# Shaping a minibinder for a MarR family regulator

A glycine, flanked by two arginines, lies on a strand of the target, a MarR family transcriptional regulator from Coriobacteriales. The binder is a 66-residue miniprotein.

Target sequence: MSLTESQLVIGLHRLVQDLDRQTAAVAREHGLTTTQFAVLEALLRKGPLTVGELRESVLSSDGTIPVVIRHLRERGLVVRGRDPADGRRAIVSLTPAGEGLARAVCPTNYQALHERLAAWGPDDQRTMARLIRAYRDANR

Starting binder: LEYRIIIENDDPEEKKKDASEFASGYVTWVKRRAGVDKVDASRKLDGDILTITFPGVKEEDLKDDD

The binder's first strand runs beside the target's G81 and R82, while its first helix stretches across target V79, P48 and K46. Every swap is made in the binder, and each mutant is compared with the incumbent, the best design so far. All structures and effects on binding here come from computer prediction, not laboratory testing.

## 1. I6T and E8D

Is I6T with E8D a gain-of-affinity change? No, predicted affinity is about the same. On the binder's strand, T6 loses touch with target P84 but keeps the backbone hydrogen bond to R82. In the following loop, the shorter D8 still forms a salt bridge with that arginine. Neither swap is kept.

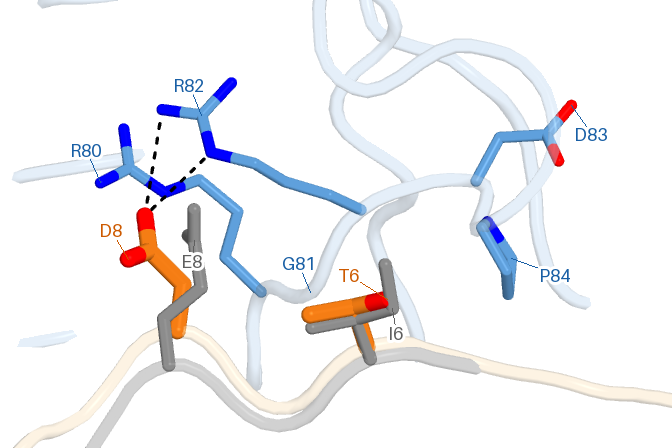
I6T and E8D beside target R82 and P84, with old side chains gray, new ones orange and target residues blue. These views use one predicted model apiece and draw its polar contacts as dashes; a bond that most other predictions lack is treated as absent in the text.

## 2. F22Y and R32P

Do F22Y and R32P strengthen, weaken or preserve binding? They weaken it greatly, by this estimate. Y22 keeps phenylalanine's contacts and adds hydrogen bonds to the backbone of target G81 and I91, though burying a hydroxyl can cost more than such bonds repay. Proline, which tends to disrupt helices, loses R32's hydrogen bond to the target's R45 backbone. Either swap could be responsible.

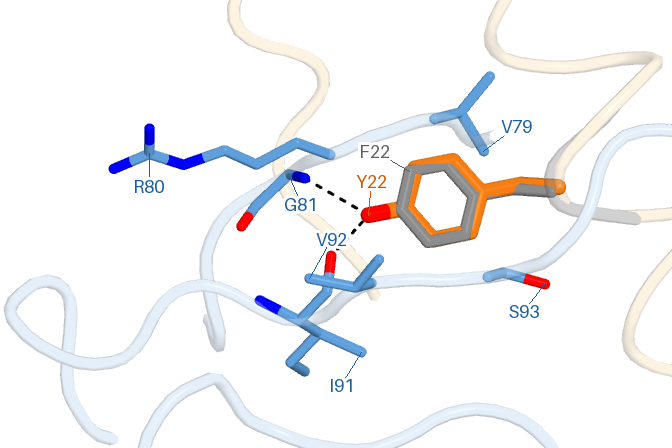
F22Y among target V79, G81, I91 and S93.

## 3. E21H and F22Y

Would replacing the incumbent with the E21H, F22Y mutant improve our hit? No, a large setback is predicted. H21 touches target V79, T95 and P96, as glutamate does, and Y22 makes the same extra hydrogen bonds. Two poor mutants sharing F22Y suggest that its hydroxyl is unwelcome, although neither tests it alone.

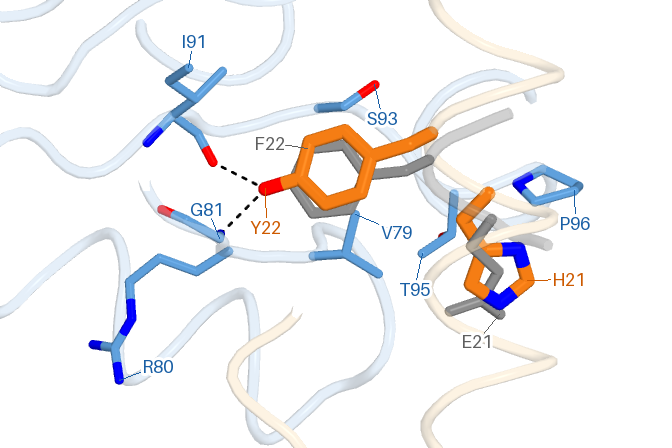
E21H and F22Y near target V79, G81, I91 and P96.

## 4. E21Y and G25N

Should I expect E21Y and G25N to boost binding? Yes, a boost is predicted. Both sit on the binder's helix. Y21 lays a ring against target V79, T95 and P96, a largely nonpolar patch that plausibly suits it better than glutamate. Where glycine only grazes the target, N25 rests on P48 and hydrogen-bonds to S93 and the backbone of L94. The binder's E8 also gains backbone hydrogen bonds to target R73 and R80. The swaps share the credit, and this mutant becomes the incumbent.

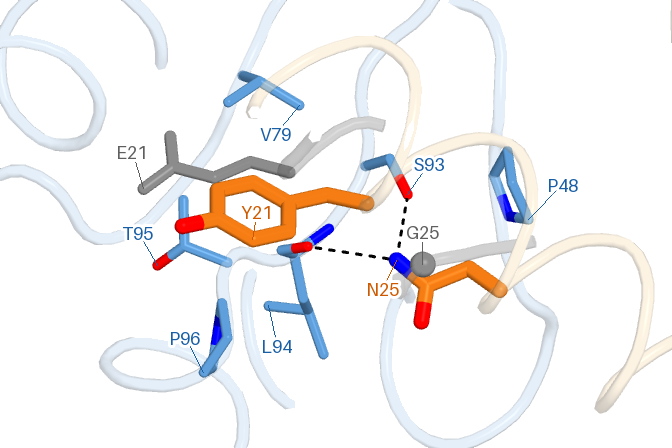
E21Y and G25N facing target P48, V79, S93, L94 and P96.

## 5. I5W, N25S and R32Y

Do I5W, N25S and R32Y together gain affinity? No, predicted affinity falls sharply. The mutant cannot be placed reliably, so its contacts are unknown. Tryptophan may crowd the spot where I5 meets target G81, serine may fall short of N25's partners, and tyrosine may not reproduce R32's bond to target R45.

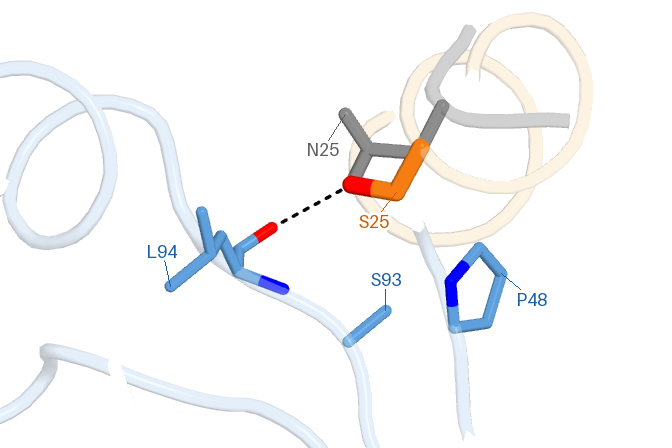
The N25S site, with target P48, S93 and L94.

## 6. Y21H, F22I and Y26R

What is the best estimate for Y21H, F22I and Y26R? Much weaker predicted binding. H21 and R26 keep their predecessors' partners. However, F22 spreads across target V79, R80, G81, I91 and their neighbours, whereas I22 reaches only V79. The binder's N25 also loses its hydrogen bond to target S93. The missing ring at 22 is a plausible cause, though not the only candidate.

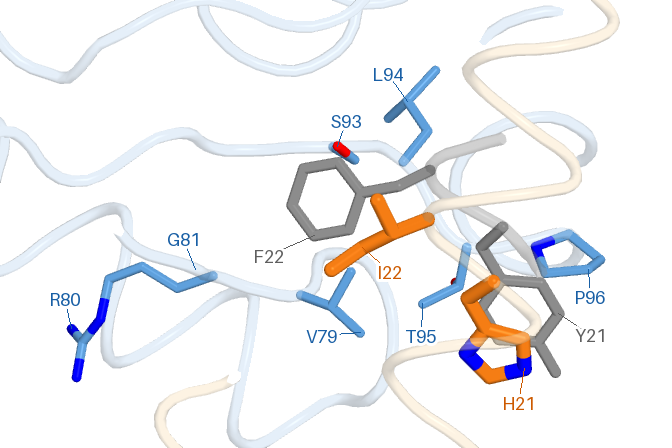
F22I and Y21H near target V79, G81, T95 and P96.

## 7. Y21K and Y26E

Would the Y21K, Y26E mutant improve on the incumbent? No, it is computed to be a major setback. No dependable pose emerges. The incumbent's two tyrosines rest on target prolines, Y21 on P96 and Y26 on P48, and flexible, charged side chains may cover those nonpolar rings poorly.

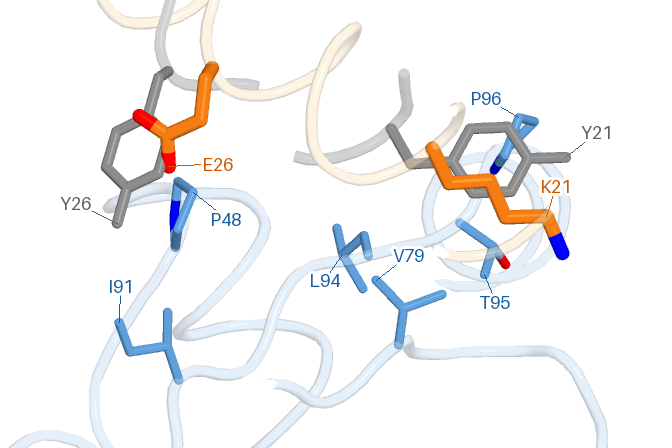
The Y21K and Y26E sites, with target P48, V79 and P96.

## 8. F22I and R32Q

Are F22I and R32Q likely to boost binding? No, expect a decline. Again I22 reaches only target V79, suggesting that a branched side chain cannot replace a flat ring over G81. Q32 also loses the hydrogen bond to target R45 and scarcely meets that residue, so both swaps may contribute.

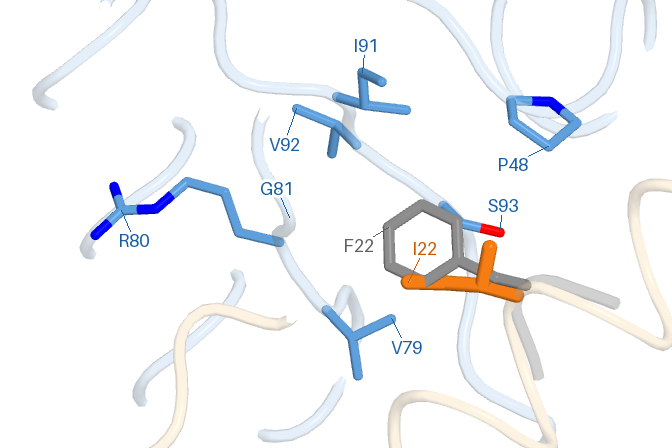
F22I beside target V79, G81, I91 and S93.

## 9. D18H and N25H

Is D18H with N25H a gain-of-affinity pair? No, modelled affinity is essentially unchanged. On the binder's helix, H18 touches target V79 just as aspartate does. H25 gives up asparagine's hydrogen bonds but lies against target P48, L94 and E99, so broader packing may compensate. The incumbent stays.

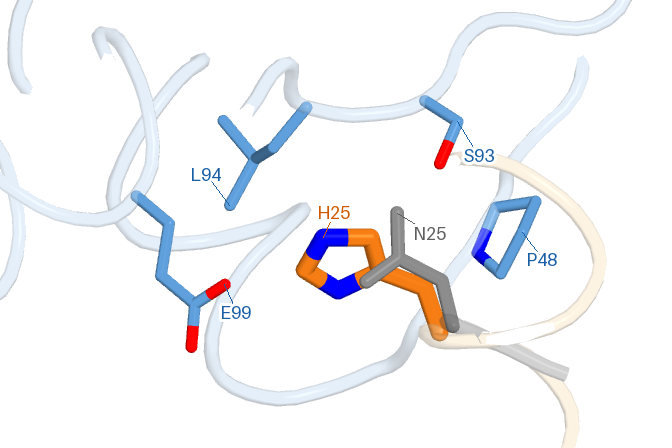
N25H among target P48, S93, L94 and E99.

## 10. I6S, E8S and Y26L

Do I6S, E8S and Y26L strengthen, weaken or preserve binding? They weaken it severely, by this estimate, and the binder's position becomes uncertain. Serine favors a strand less than isoleucine and cannot make E8's salt bridges with target R80 and R82. Leucine removes the ring beside target P48. Which loss matters is unresolved.

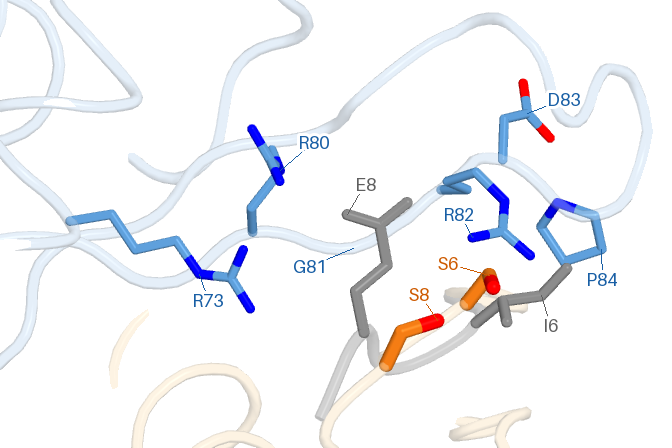
I6S and E8S near target R73, R80 and R82, with the mutant laid onto the earlier design's pose.

## 11. I6T, E8D and W29M

Would adopting I6T, E8D and W29M improve our hit? Yes, an improvement is predicted. T6 keeps the backbone pairing with target R82, and D8 keeps the salt bridges to R80 and R82. On the helix, M29 only brushes target K46 and G47, where tryptophan packs against both. The binder's R32 now hydrogen-bonds to the K46 backbone, and its D65 touches that lysine.

Removing the bulky ring may let these neighbours approach. I6T and E8D made little difference in the first mutant, which points toward W29M, but that was on a different background. All three swaps enter the new incumbent.

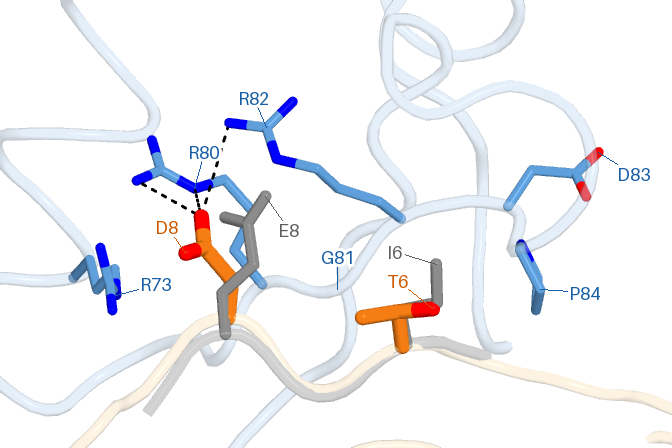
I6T and E8D alongside target R73, R80, R82 and P84.

## 12. Y26V and D65Q

Should I expect a boost from Y26V and D65Q? No, expect little change in binding. V26 still touches target P48, so a ring does not appear essential there. Near the binder's tail, Q65 stays against target K46 and adds a hydrogen bond to its backbone, without a net benefit. Neither swap is retained.

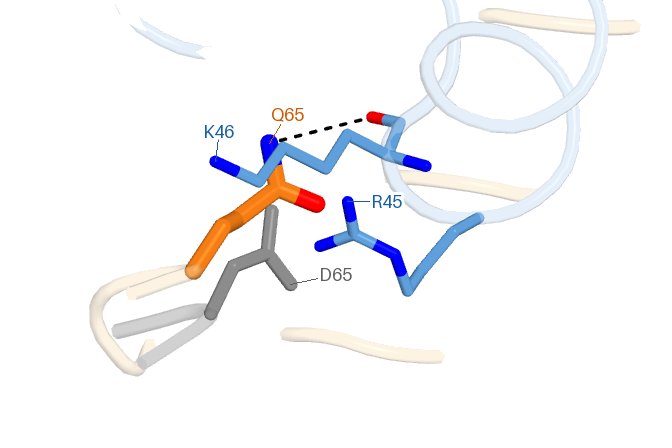
D65Q next to target R45 and K46.

## 13. I5Y and Y26W

Do I5Y and Y26W gain affinity? No, computed affinity drops steeply. Y5 touches target I91 instead of G81, while W26 remains on P48. The binder's R4 and T6 lose their packing against target P84 and R82, and its D65 leaves K46. Added bulk may be unsettling the strand, though either swap could contribute.

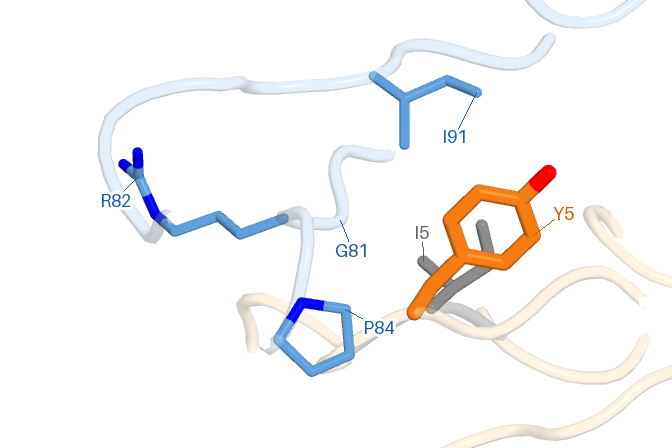
I5Y near target G81, R82, P84 and I91.

## 14. D8K and D18T

How do D8K and D18T affect binding, at best estimate? They are predicted to preserve it. T18 keeps the contact with target V79. K8 has no lasting contact, giving up aspartate's salt bridges and backbone hydrogen bonds. The contacts do not explain this tolerance, but those bonds seem less important than they look. The incumbent stands.

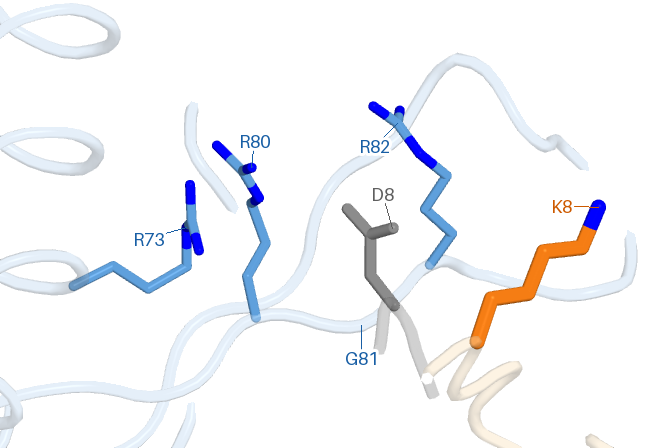
D8K near target R73, R80 and R82.

## 15. R4Y and Y26D

Would switching to the R4Y, Y26D mutant improve our hit? No, the predicted setback is large. The binder shifts. Y4 pairs its backbone with target G81 and I91 and adds D83 and R89 to arginine's contact with P84, but the binder's T6 loses its pairing with target R82. D26 puts a charge against target P48. The new strand alignment, that charge or both may be costly.

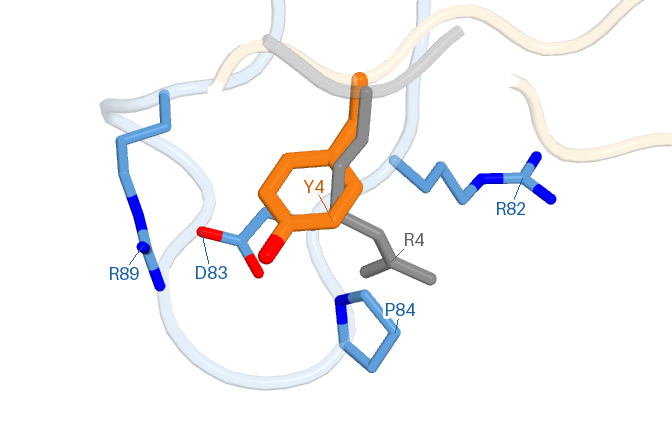
R4Y near target R82, D83, P84 and R89, with the old binder laid onto the new pose.

## 16. D8E and D65P

Are D8E and D65P likely to boost binding? No, expect about the same. E8 keeps both salt bridges, though not the backbone pairing with target R80. P65 still touches target K46, while the binder's R32 lets go of it. These peripheral contacts appear forgiving, and neither swap is kept.

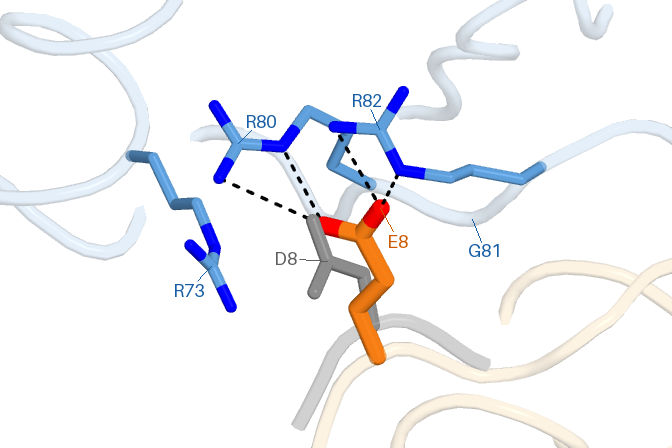
D8E beside target R73, R80, G81 and R82.

## What this target wants

The best design is mutant 11, carrying I6T, E8D, E21Y, G25N and W29M. It is predicted to bind far better than the start, with a confidently modelled interface.

Final binder: LEYRITIDNDDPEEKKKDASYFASNYVTMVKRRAGVDKVDASRKLDGDILTITFPGVKEEDLKDDD

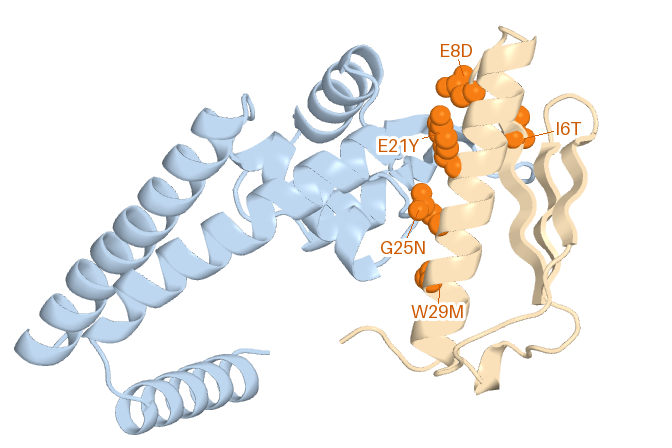
The final complex, with the target pale blue, the binder pale orange and side chains that differ from the start as orange spheres.

Because swaps came in groups, preferences at single positions are inferences. The predictions favor a helix centred on F22, its ring spread over target V79, G81 and I91. Beside it, they favor tyrosine at binder position 21 against target P96, and a side chain at 25 that reaches target P48 and L94, either asparagine or histidine. Tyrosine or valine serves at 26, and methionine at 29 accompanies an R32 that bonds to the backbone of target R45 and K46.

On the binder's strand, they favor isoleucine at 5 and a branched residue, isoleucine or threonine, at 6, paired with target R82. Binder positions 8, 18 and 65 tolerate varied chemistry.

The changes to avoid, seen only in mutants predicted to bind worse, are tyrosine or isoleucine at 22, large rings at 4 or 5, histidine or lysine at 21, charge, leucine or tryptophan at 26, and loss of R32. Extra hydrogen bonds alone do not ensure a better prediction.